Mutations in a nanobody against a transglutaminase-like domain-containing protein

The target was a transglutaminase-like domain-containing protein from the Terrabacteria group.

Target sequence: MKVYLKPTPVIDCDAPPVREKAQNLTRDKENDVEKTKALFYFVRDEIKYNPYVLHNLAEHNKASATLNRGEGYCVQKAILLAALARAVGIPARLGFADIRNYIVPQKLMELMHGNNLFIYHGYCELYIGQKWVKATPAFDLQMCQEHHIVPVEFNGKNHATFHRYNQEGKLHIEYVCDYGHYPDLPLEEMLKARVKVYGLDYLKMQEDLPNLNFGQ

Starting nanobody, numbered sequentially along the chain: EVQLQASGGGFVQPGGSLRLSCAASGYTSGILGIGWFRQAPGKEREFVSAILLTVSGSTYYADSVKGRFTISRDNSKNTVYLQMNSLRAEDTATYYCAPLLLLAGMIFAGPKKYWGQGTQVTVSS

Backbone model:
């Protein structure tokens, strides 16, 4: 358990802005269930989902960097949730899974040659009531409403993962496998796996990607 | 903004060797790595090789060049090299170096504005 309470290079739960935010969100909460619900919904809804934020380097993925930026992709938002939880004494760790997403922007689907497999989707696990509970804070409520996505809800007791179907009853996300849990971001391992699975052949097909809104 | 410039091309006979250089200028923090790409007239641009600017410095090669090409980095000169050995006629192309970015969990070549002009490699008897 102690390893899941300590700061790490990217889960910088000891950074003053992270520590202060976590304390402000939880000071009026009576137990770990209510504390983690407050932290979850802050990360889900106050940190905008943006898959085009830079995440190449450890510094791009620091919880404090995501907090300051106000947006991030699934892994960065999971890192922030873990850091906030650790800052208030709640053991937290990162989880990774492969998912299929059947509702992907057409241009990205064409670039991927119809491959809808997204490896190393990141989520958080929180230790609450003597068990590990999955928490998936990636998609904010506004984005879900705009795109007919069922938002992930978190009650501090049941696993909170992506819904299989969207609001229209169409297949959206399917979990393929789970890599288990990590005390910190396995950045080099993730990069190697992404190169192996996707290859670098995608690069030859799209020399100008300004239409993907790189966030420049 | 980052600007990459490839150089070192030329004419060479089959079986010969060339070494290409990719010099970087401008902002380079925040890129994942440097990739080499090539394009022959009338063909799509294709991936050749990459080196990641991570601690491990991992290298990658297209199957068509494995065992013949070696990518390397000289941090003191802010330069990436592509050593091309056992050259074949099908290696004839304009070679470009480009920044690599991690977006949506995947690796992409950065926009063409970062690539520079490229360098011609011609393999002919």
């Amino acid at each position: 358990m102690k390893v899941y309470l300590k700061p790490t290079p990217v889960i910088d739960c000891d950074a003053p802005p992270v520590r202060e935010k976590a304390q402000n969100l939880t000071r009026d909460k009576e137990n770990d269930v209510e504390k983690t619900k407050a932290l979850f919904y802050f990360v889900r809804d106050e940190i905008k989902y943006n898959p085009y934020v830079l995440h190449n380097l450890a510094e791009h993925n620091k919880a404090s960097a995501t907090l300051n930026r106000g947006e991030g992709y699934c892994v960065q938002k999971a890192i922030l949730l873990a850091a906030l939880a650790r800052a208030v004494g709640i053991p937290a760790r990162l989880g990774f899974a492969d998912i299929r997403n059947y509702i992907v922007p057409q241009k990205l689907m064409e670039l991927m040659h119809g491959n809808n497999l997204f490896i190393y989707h990141g989520y958080c696990e929180l230790y609450i009531g003597q068990k590990w509970v999955k928490a998936t804070p990636a998609f904010d409520l506004q984005m879900c409403q705009e795109h007919h996505i069922v938002p992930v809800e978190f009650n501090g007791k049941n696993h909170a993962t992506f819904h299989r179907y969207n609001q229209e009853g169409k297949l959206h996300i399917e979990y393929v496998c789970d890599y288990g849990h990590y005390p910190d971001l396995p950045l080099e391992e993730m990069l190697k796996a992404r190169v192996k699975v996707y290859g670098l052949d995608y690069l030859k097909m799209q020399e100008d990607l300004p239409n993907l809104n790189f966030g420049q | 903004e980052v600007q990459l410039q490839a150089s070192g091309g030329g004419f060479v006979q089959p079986g010969g060797s060339l070494r290409l250089s990719c010099a970087a200028s401008g902002y380079t923090s925040g890129i994942l790595g440097i990739g080499w790409f090539r394009q022959a007239p009338g063909k799509e641009r294709e991936f050749v090789s990459a080196i990641l600017l991570t601690v491990s410095g991992s290298t990658y090669y297209a199957d068509s060049v494995k065992g013949r090409f070696t990518i390397s980095r000289d941090n003191s000169k802010n330069t990436v090299y592509l050593q091309m050995n056992s050259l074949r006629a099908e290696d004839t192309a304009t070679y470009y170096c480009a920044p690599l970015l991690l977006l949506a969990g995947m690796i992409f070549a950065g926009p063409k504005k970062y690539w520079g002009q490229g360098t011609q490699v011609t393999v002919s008897s």

All structures and binding effects described here, however plausible, were computed rather than measured.

Step 1, Leu103Ile, left computed binding about the same and was not kept. In the binder's CDR3, leucine had rested against target Tyr52 and Phe214. Isoleucine retained only Tyr52, while the backbone of binder Ile31 gained a hydrogen bond to target Asn56, perhaps offsetting the loss.

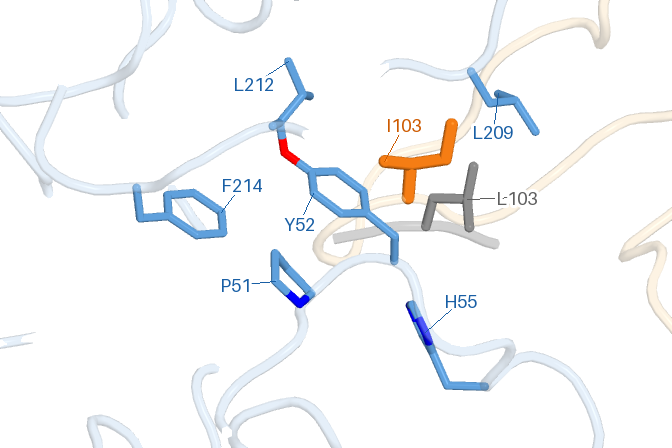
Leu103Ile near target Tyr52 and Phe214, with the old side chain gray, the new one orange and target residues blue. These views use one predicted model apiece and draw its polar contacts as dashes; some don't hold up in repeat predictions, and the text doesn't count them.

In step 2, Leu103Lys was predicted to bind worse than the starting design, and its placement was uncertain. Since isoleucine had been tolerated, the likely problem was a charged side chain where a hydrophobic one had met the target's aromatic rings.

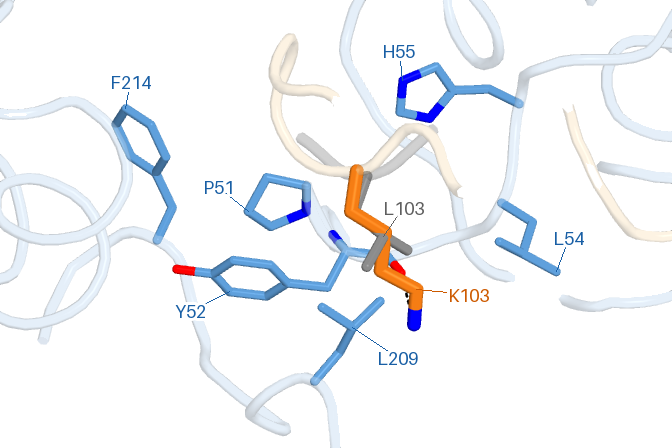
Leu103Lys near target Tyr52, Leu54 and Phe214.

With Phe108Pro in step 3, computed binding went down sharply. This CDR3 phenylalanine had lain against target Leu111 and Leu209. The variant could not be placed reliably, plausibly because proline removed a large hydrophobic surface and constrained the loop.

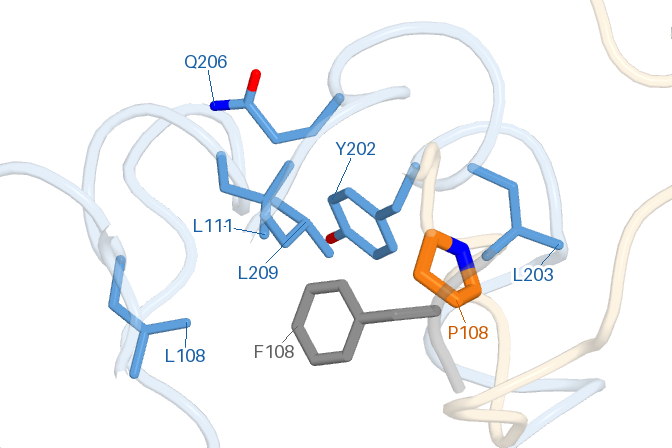
Phe108Pro, overlaid on the earlier pose, near target Leu111 and Leu209.

Step 4, Ile31Val/Leu32Arg, underperformed the starting design in silico by a wide margin and gave no dependable pose. In CDR1, Ile31 had only grazed target Asn56, whereas Leu32 had contacted Asn56 and Leu191. Putting a charge beside Leu191 seemed the greater disturbance, but the mutations were not tested separately.

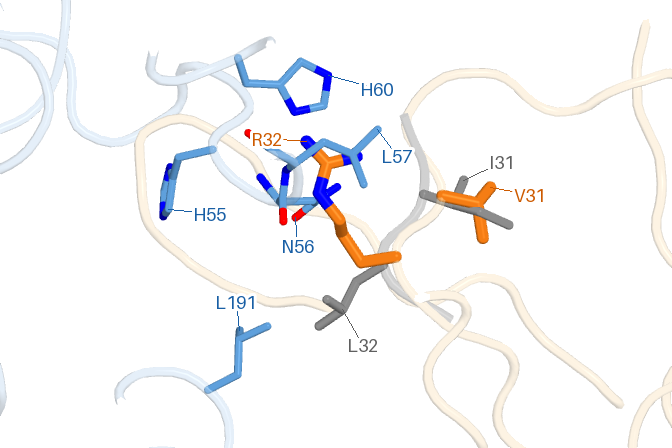
Ile31Val/Leu32Arg, overlaid on the earlier pose, near target Asn56 and Leu191.

Leu32Phe/Phe108Pro, in step 5, was predicted to diminish binding greatly, leaving the arrangement of the complex unresolved. Both positions had touched target leucines. Phe108Pro had already caused a large drop alone, so little could be learned about phenylalanine at 32.

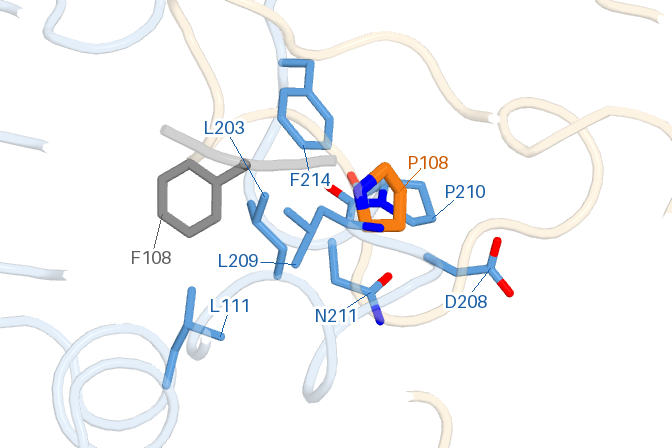
Phe108Pro, overlaid on the earlier pose, near target Leu111, Leu203 and Leu209.

In step 6, Leu101Thr outperformed the starting design in silico and became the best design so far. Threonine preserved this CDR3 position's contact with target Phe214 and added a hydrogen bond to target Asn56, suggesting that a small polar side chain suited the site. Elsewhere, binder Tyr27 reached Phe214 and binder Ile107 lost contact with target Leu203.

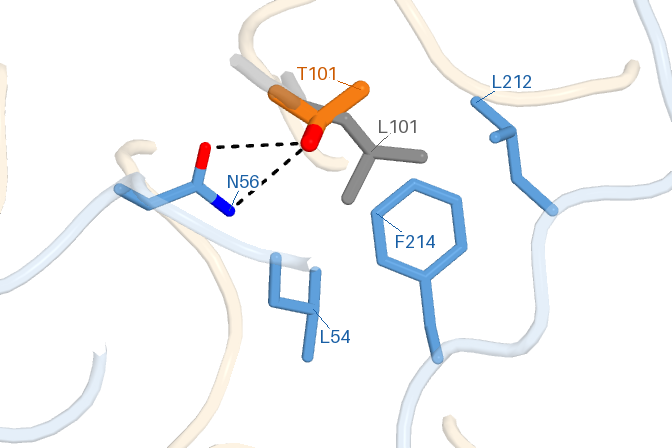
Leu101Thr near target Leu54, Asn56 and Phe214.

Step 7, Phe108Gly/Ala109Val, was predicted to bind far worse than the Thr101 design, with no clear pose. Binder Phe108 had nestled among target Leu111, Tyr202, Gln206 and Leu209, and the Ala109 backbone had hydrogen-bonded to Gln206. Losing the ring probably hurt, although branched valine may also have strained the loop.

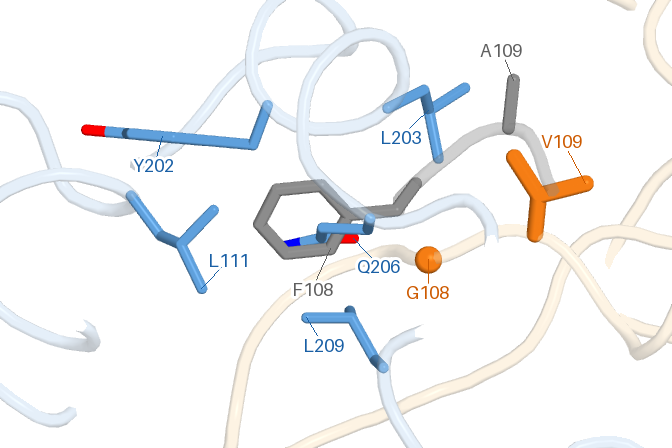
Phe108Gly/Ala109Val near target Leu111, Tyr202, Gln206 and Leu209.

Computed binding fell steeply with Ile31Arg/Ala109Arg in step 8. Binder Ile31 had leaned on target Phe214, and Ala109 had made its backbone bond to target Gln206. Long, charged side chains may have suited these surroundings poorly, but the modelled complex was too uncertain to implicate either arginine.

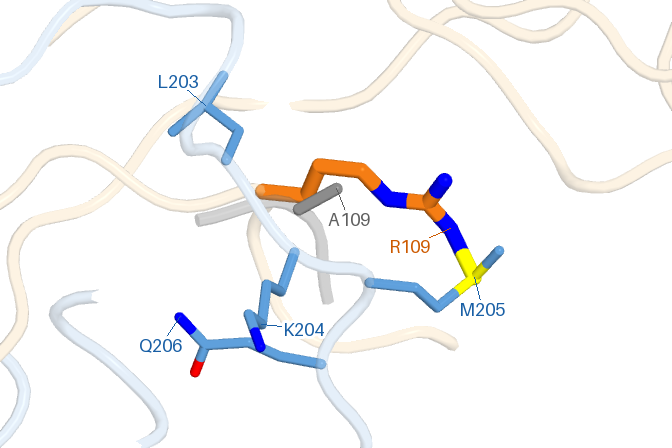
Ala109Arg near target Leu203, Lys204, Met205 and Gln206.

Step 9, Leu32Phe/Gly105Asn, was predicted to destabilize the complex severely, and no reliable pose emerged. Binder Leu32 had sat against target Asn56 and Leu191, while Gly105 in CDR3 had brushed target His55, Arg194 and Tyr198. Both mutations added bulk, so crowding at either site was a possible cause.

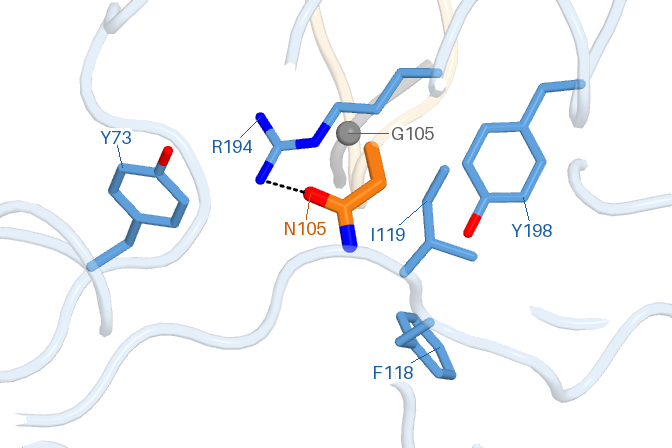
Gly105Asn near target Tyr73, Arg194 and Tyr198.

In step 10, Leu32Trp/Leu102Gly fell far short of the best design so far in silico and could not be positioned with confidence. Both binder leucines had touched target Asn56 and Leu191. Leu102, in CDR3, had also contacted His55 and made a backbone hydrogen bond to Asn56. Enlarging one side chain and deleting the other presumably spoiled their shared fit.

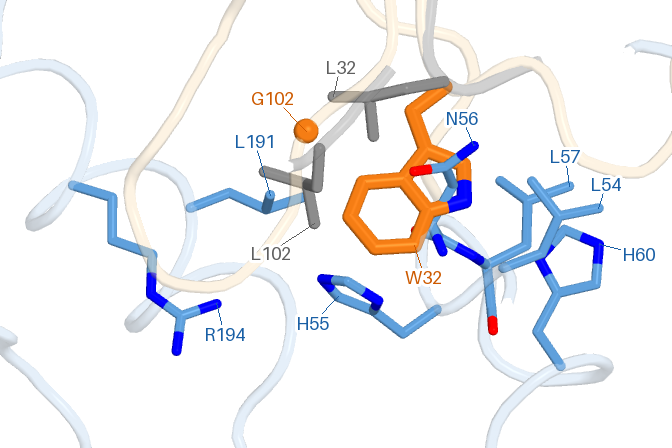
Leu32Trp/Leu102Gly, overlaid on the earlier pose, near target His55, Asn56 and Leu191.

Phe108Tyr/Gly110Ser, in step 11, was predicted to bind much worse, with a doubtful pose. Tyrosine added a hydroxyl to a ring that had faced target Leu111 and Leu209, and serine replaced a CDR3 glycine that had skimmed target Gln206 and Phe214. A buried hydroxyl or lost flexibility might have mattered, but the contacts did not explain so large a drop.

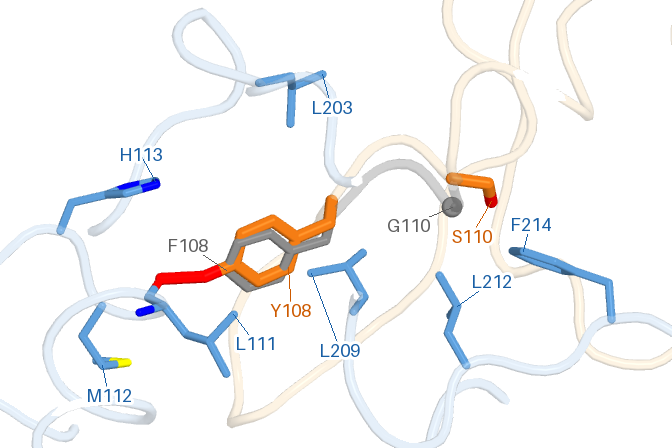
Phe108Tyr/Gly110Ser near target Leu111, Leu209 and Phe214.

Step 12, Gly30Ser/Thr101Asn, was predicted to boost binding over the Thr101 design and replaced it as the best design so far. Ser30 in CDR1 preserved glycine's backbone hydrogen bond to target Asn56. Asn101 gave up target Phe214 but lay against Leu54 and hydrogen-bonded to both Asn56 and Gln206, as an amide's donor and acceptor groups allow.

Nearby, binder Leu102 gained a backbone bond with target His55 and Leu103 reached target Leu54 and Gln206, while binder Val2 and Tyr27 lost contact with Phe214. The new bonds suggested a role for Asn101, though neither mutation was isolated.

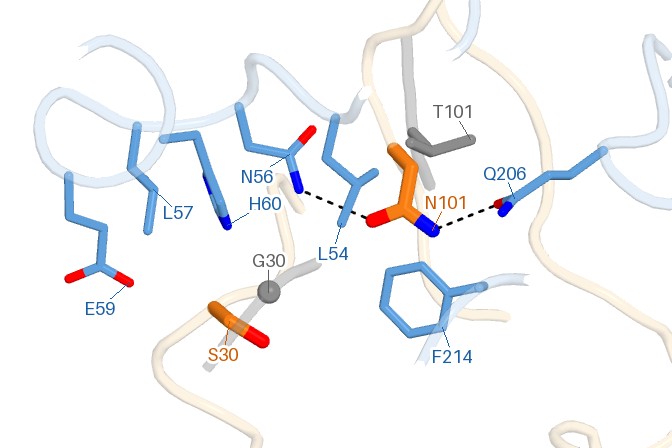
Gly30Ser/Thr101Asn near target Leu54, Asn56, Gln206 and Phe214.

With Ser30Gly/Thr54Asp in step 13, computed binding went down heavily and the pose became unreliable. Binder Ser30 had bonded to target Asn56 through its backbone, as glycine had done earlier. Suspicion therefore fell on CDR2, where Thr54 had lightly touched target Glu188 and Leu191 and aspartate could have been repelled by the glutamate.

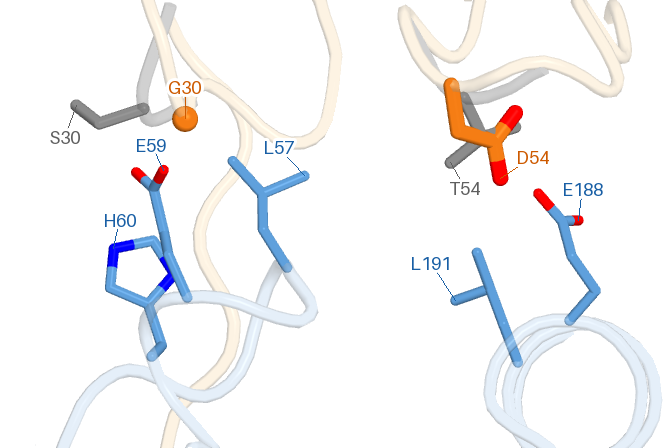
Ser30Gly/Thr54Asp, overlaid on the earlier pose, near target Glu59, Glu188 and Leu191.

Step 14, Leu102Pro, was predicted to destabilize the complex greatly, with no trustworthy placement. Binder Leu102 had contacted target His55, Asn56 and Leu191 and made backbone hydrogen bonds to His55 and Asn56. Proline lacks a backbone NH and has a short ring, so it probably disrupted both bonding and packing.

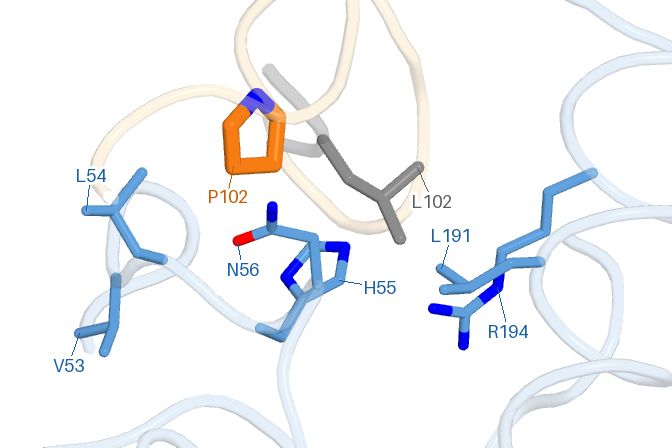
Leu102Pro near target His55, Asn56 and Leu191.

Ser56Gly/Ala104Ser underperformed substantially in silico in step 15, and its pose was ambiguous. In CDR2, binder Ser56 had hydrogen-bonded to target Glu188. In CDR3, Ala104 had rested on target Tyr52 and paired with the backbone of target Pro51. Removing one hydroxyl or adding the other beside an aromatic ring could have been responsible.

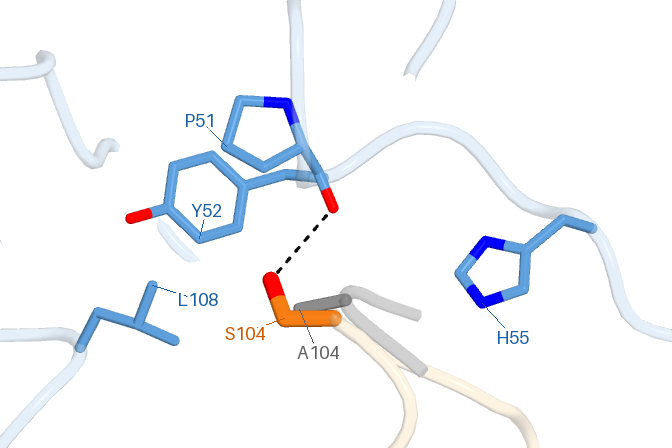
Ala104Ser near target Pro51, Tyr52 and His55.

In step 16, Leu52Phe/Ala109Trp was predicted to bind better than the Ser30/Asn101 design and was kept. In CDR2, Phe52 maintained leucine's contact with target Leu191 and extended to Val195. Trp109 retained alanine's backbone bonds with target Lys204 and Gln206 and added packing against Leu203 and Met205. Hydrogen bonds also formed from binder Thr54 to target Glu188 and from the Gly105 backbone to target Arg194. Both rings appeared to cover more hydrophobic surface, but their contributions could not be separated.

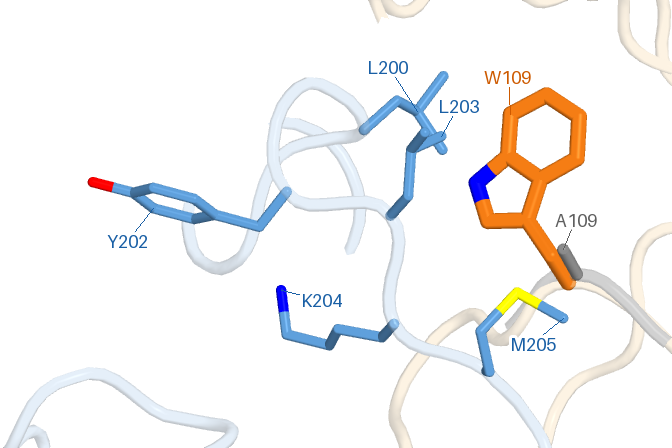
Ala109Trp near target Leu203, Lys204 and Met205.

The best design overall carried Gly30Ser/Leu52Phe/Leu101Asn/Ala109Trp. It had a confidently modelled interface and was predicted to bind far better than the starting nanobody.

Final sequence: EVQLQASGGGFVQPGGSLRLSCAASGYTSSILGIGWFRQAPGKEREFVSAIFLTVSGSTYYADSVKGRFTISRDNSKNTVYLQMNSLRAEDTATYYCAPLNLLAGMIFWGPKKYWGQGTQVTVSS

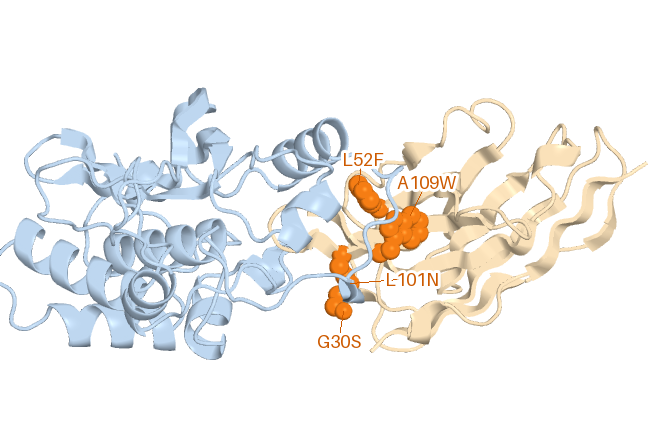
The final complex, with the target pale blue, the binder pale orange and side chains that differ from the start as orange spheres.

The predictions favored a binder whose CDR3 followed the target's Pro51 to Asn56 loop, with backbone bonds from Leu102, Ala104 and Gly105, a hydrophobic side chain at 103, and a small polar one at 101, where asparagine linked target Asn56 and Gln206. They also favored hydrophobic cover: binder Leu32 and Phe52 on target Leu191, Phe108 on Leu209, and Trp109 on Leu203 and Met205. Framework residues Phe37, Phe47 and Tyr60 extended that cover over target Val195, Leu200 and Leu203, while the hydroxyls of binder Thr54 and Ser56 suited target Glu188.

The clearest things to avoid were proline at binder positions 102 and 108 and lysine at 103. Replacing Leu32, otherwise altering Phe108, enlarging Gly105 or placing an acid near target Glu188 also looked unfavorable in the predictions, though that evidence came only from paired mutations.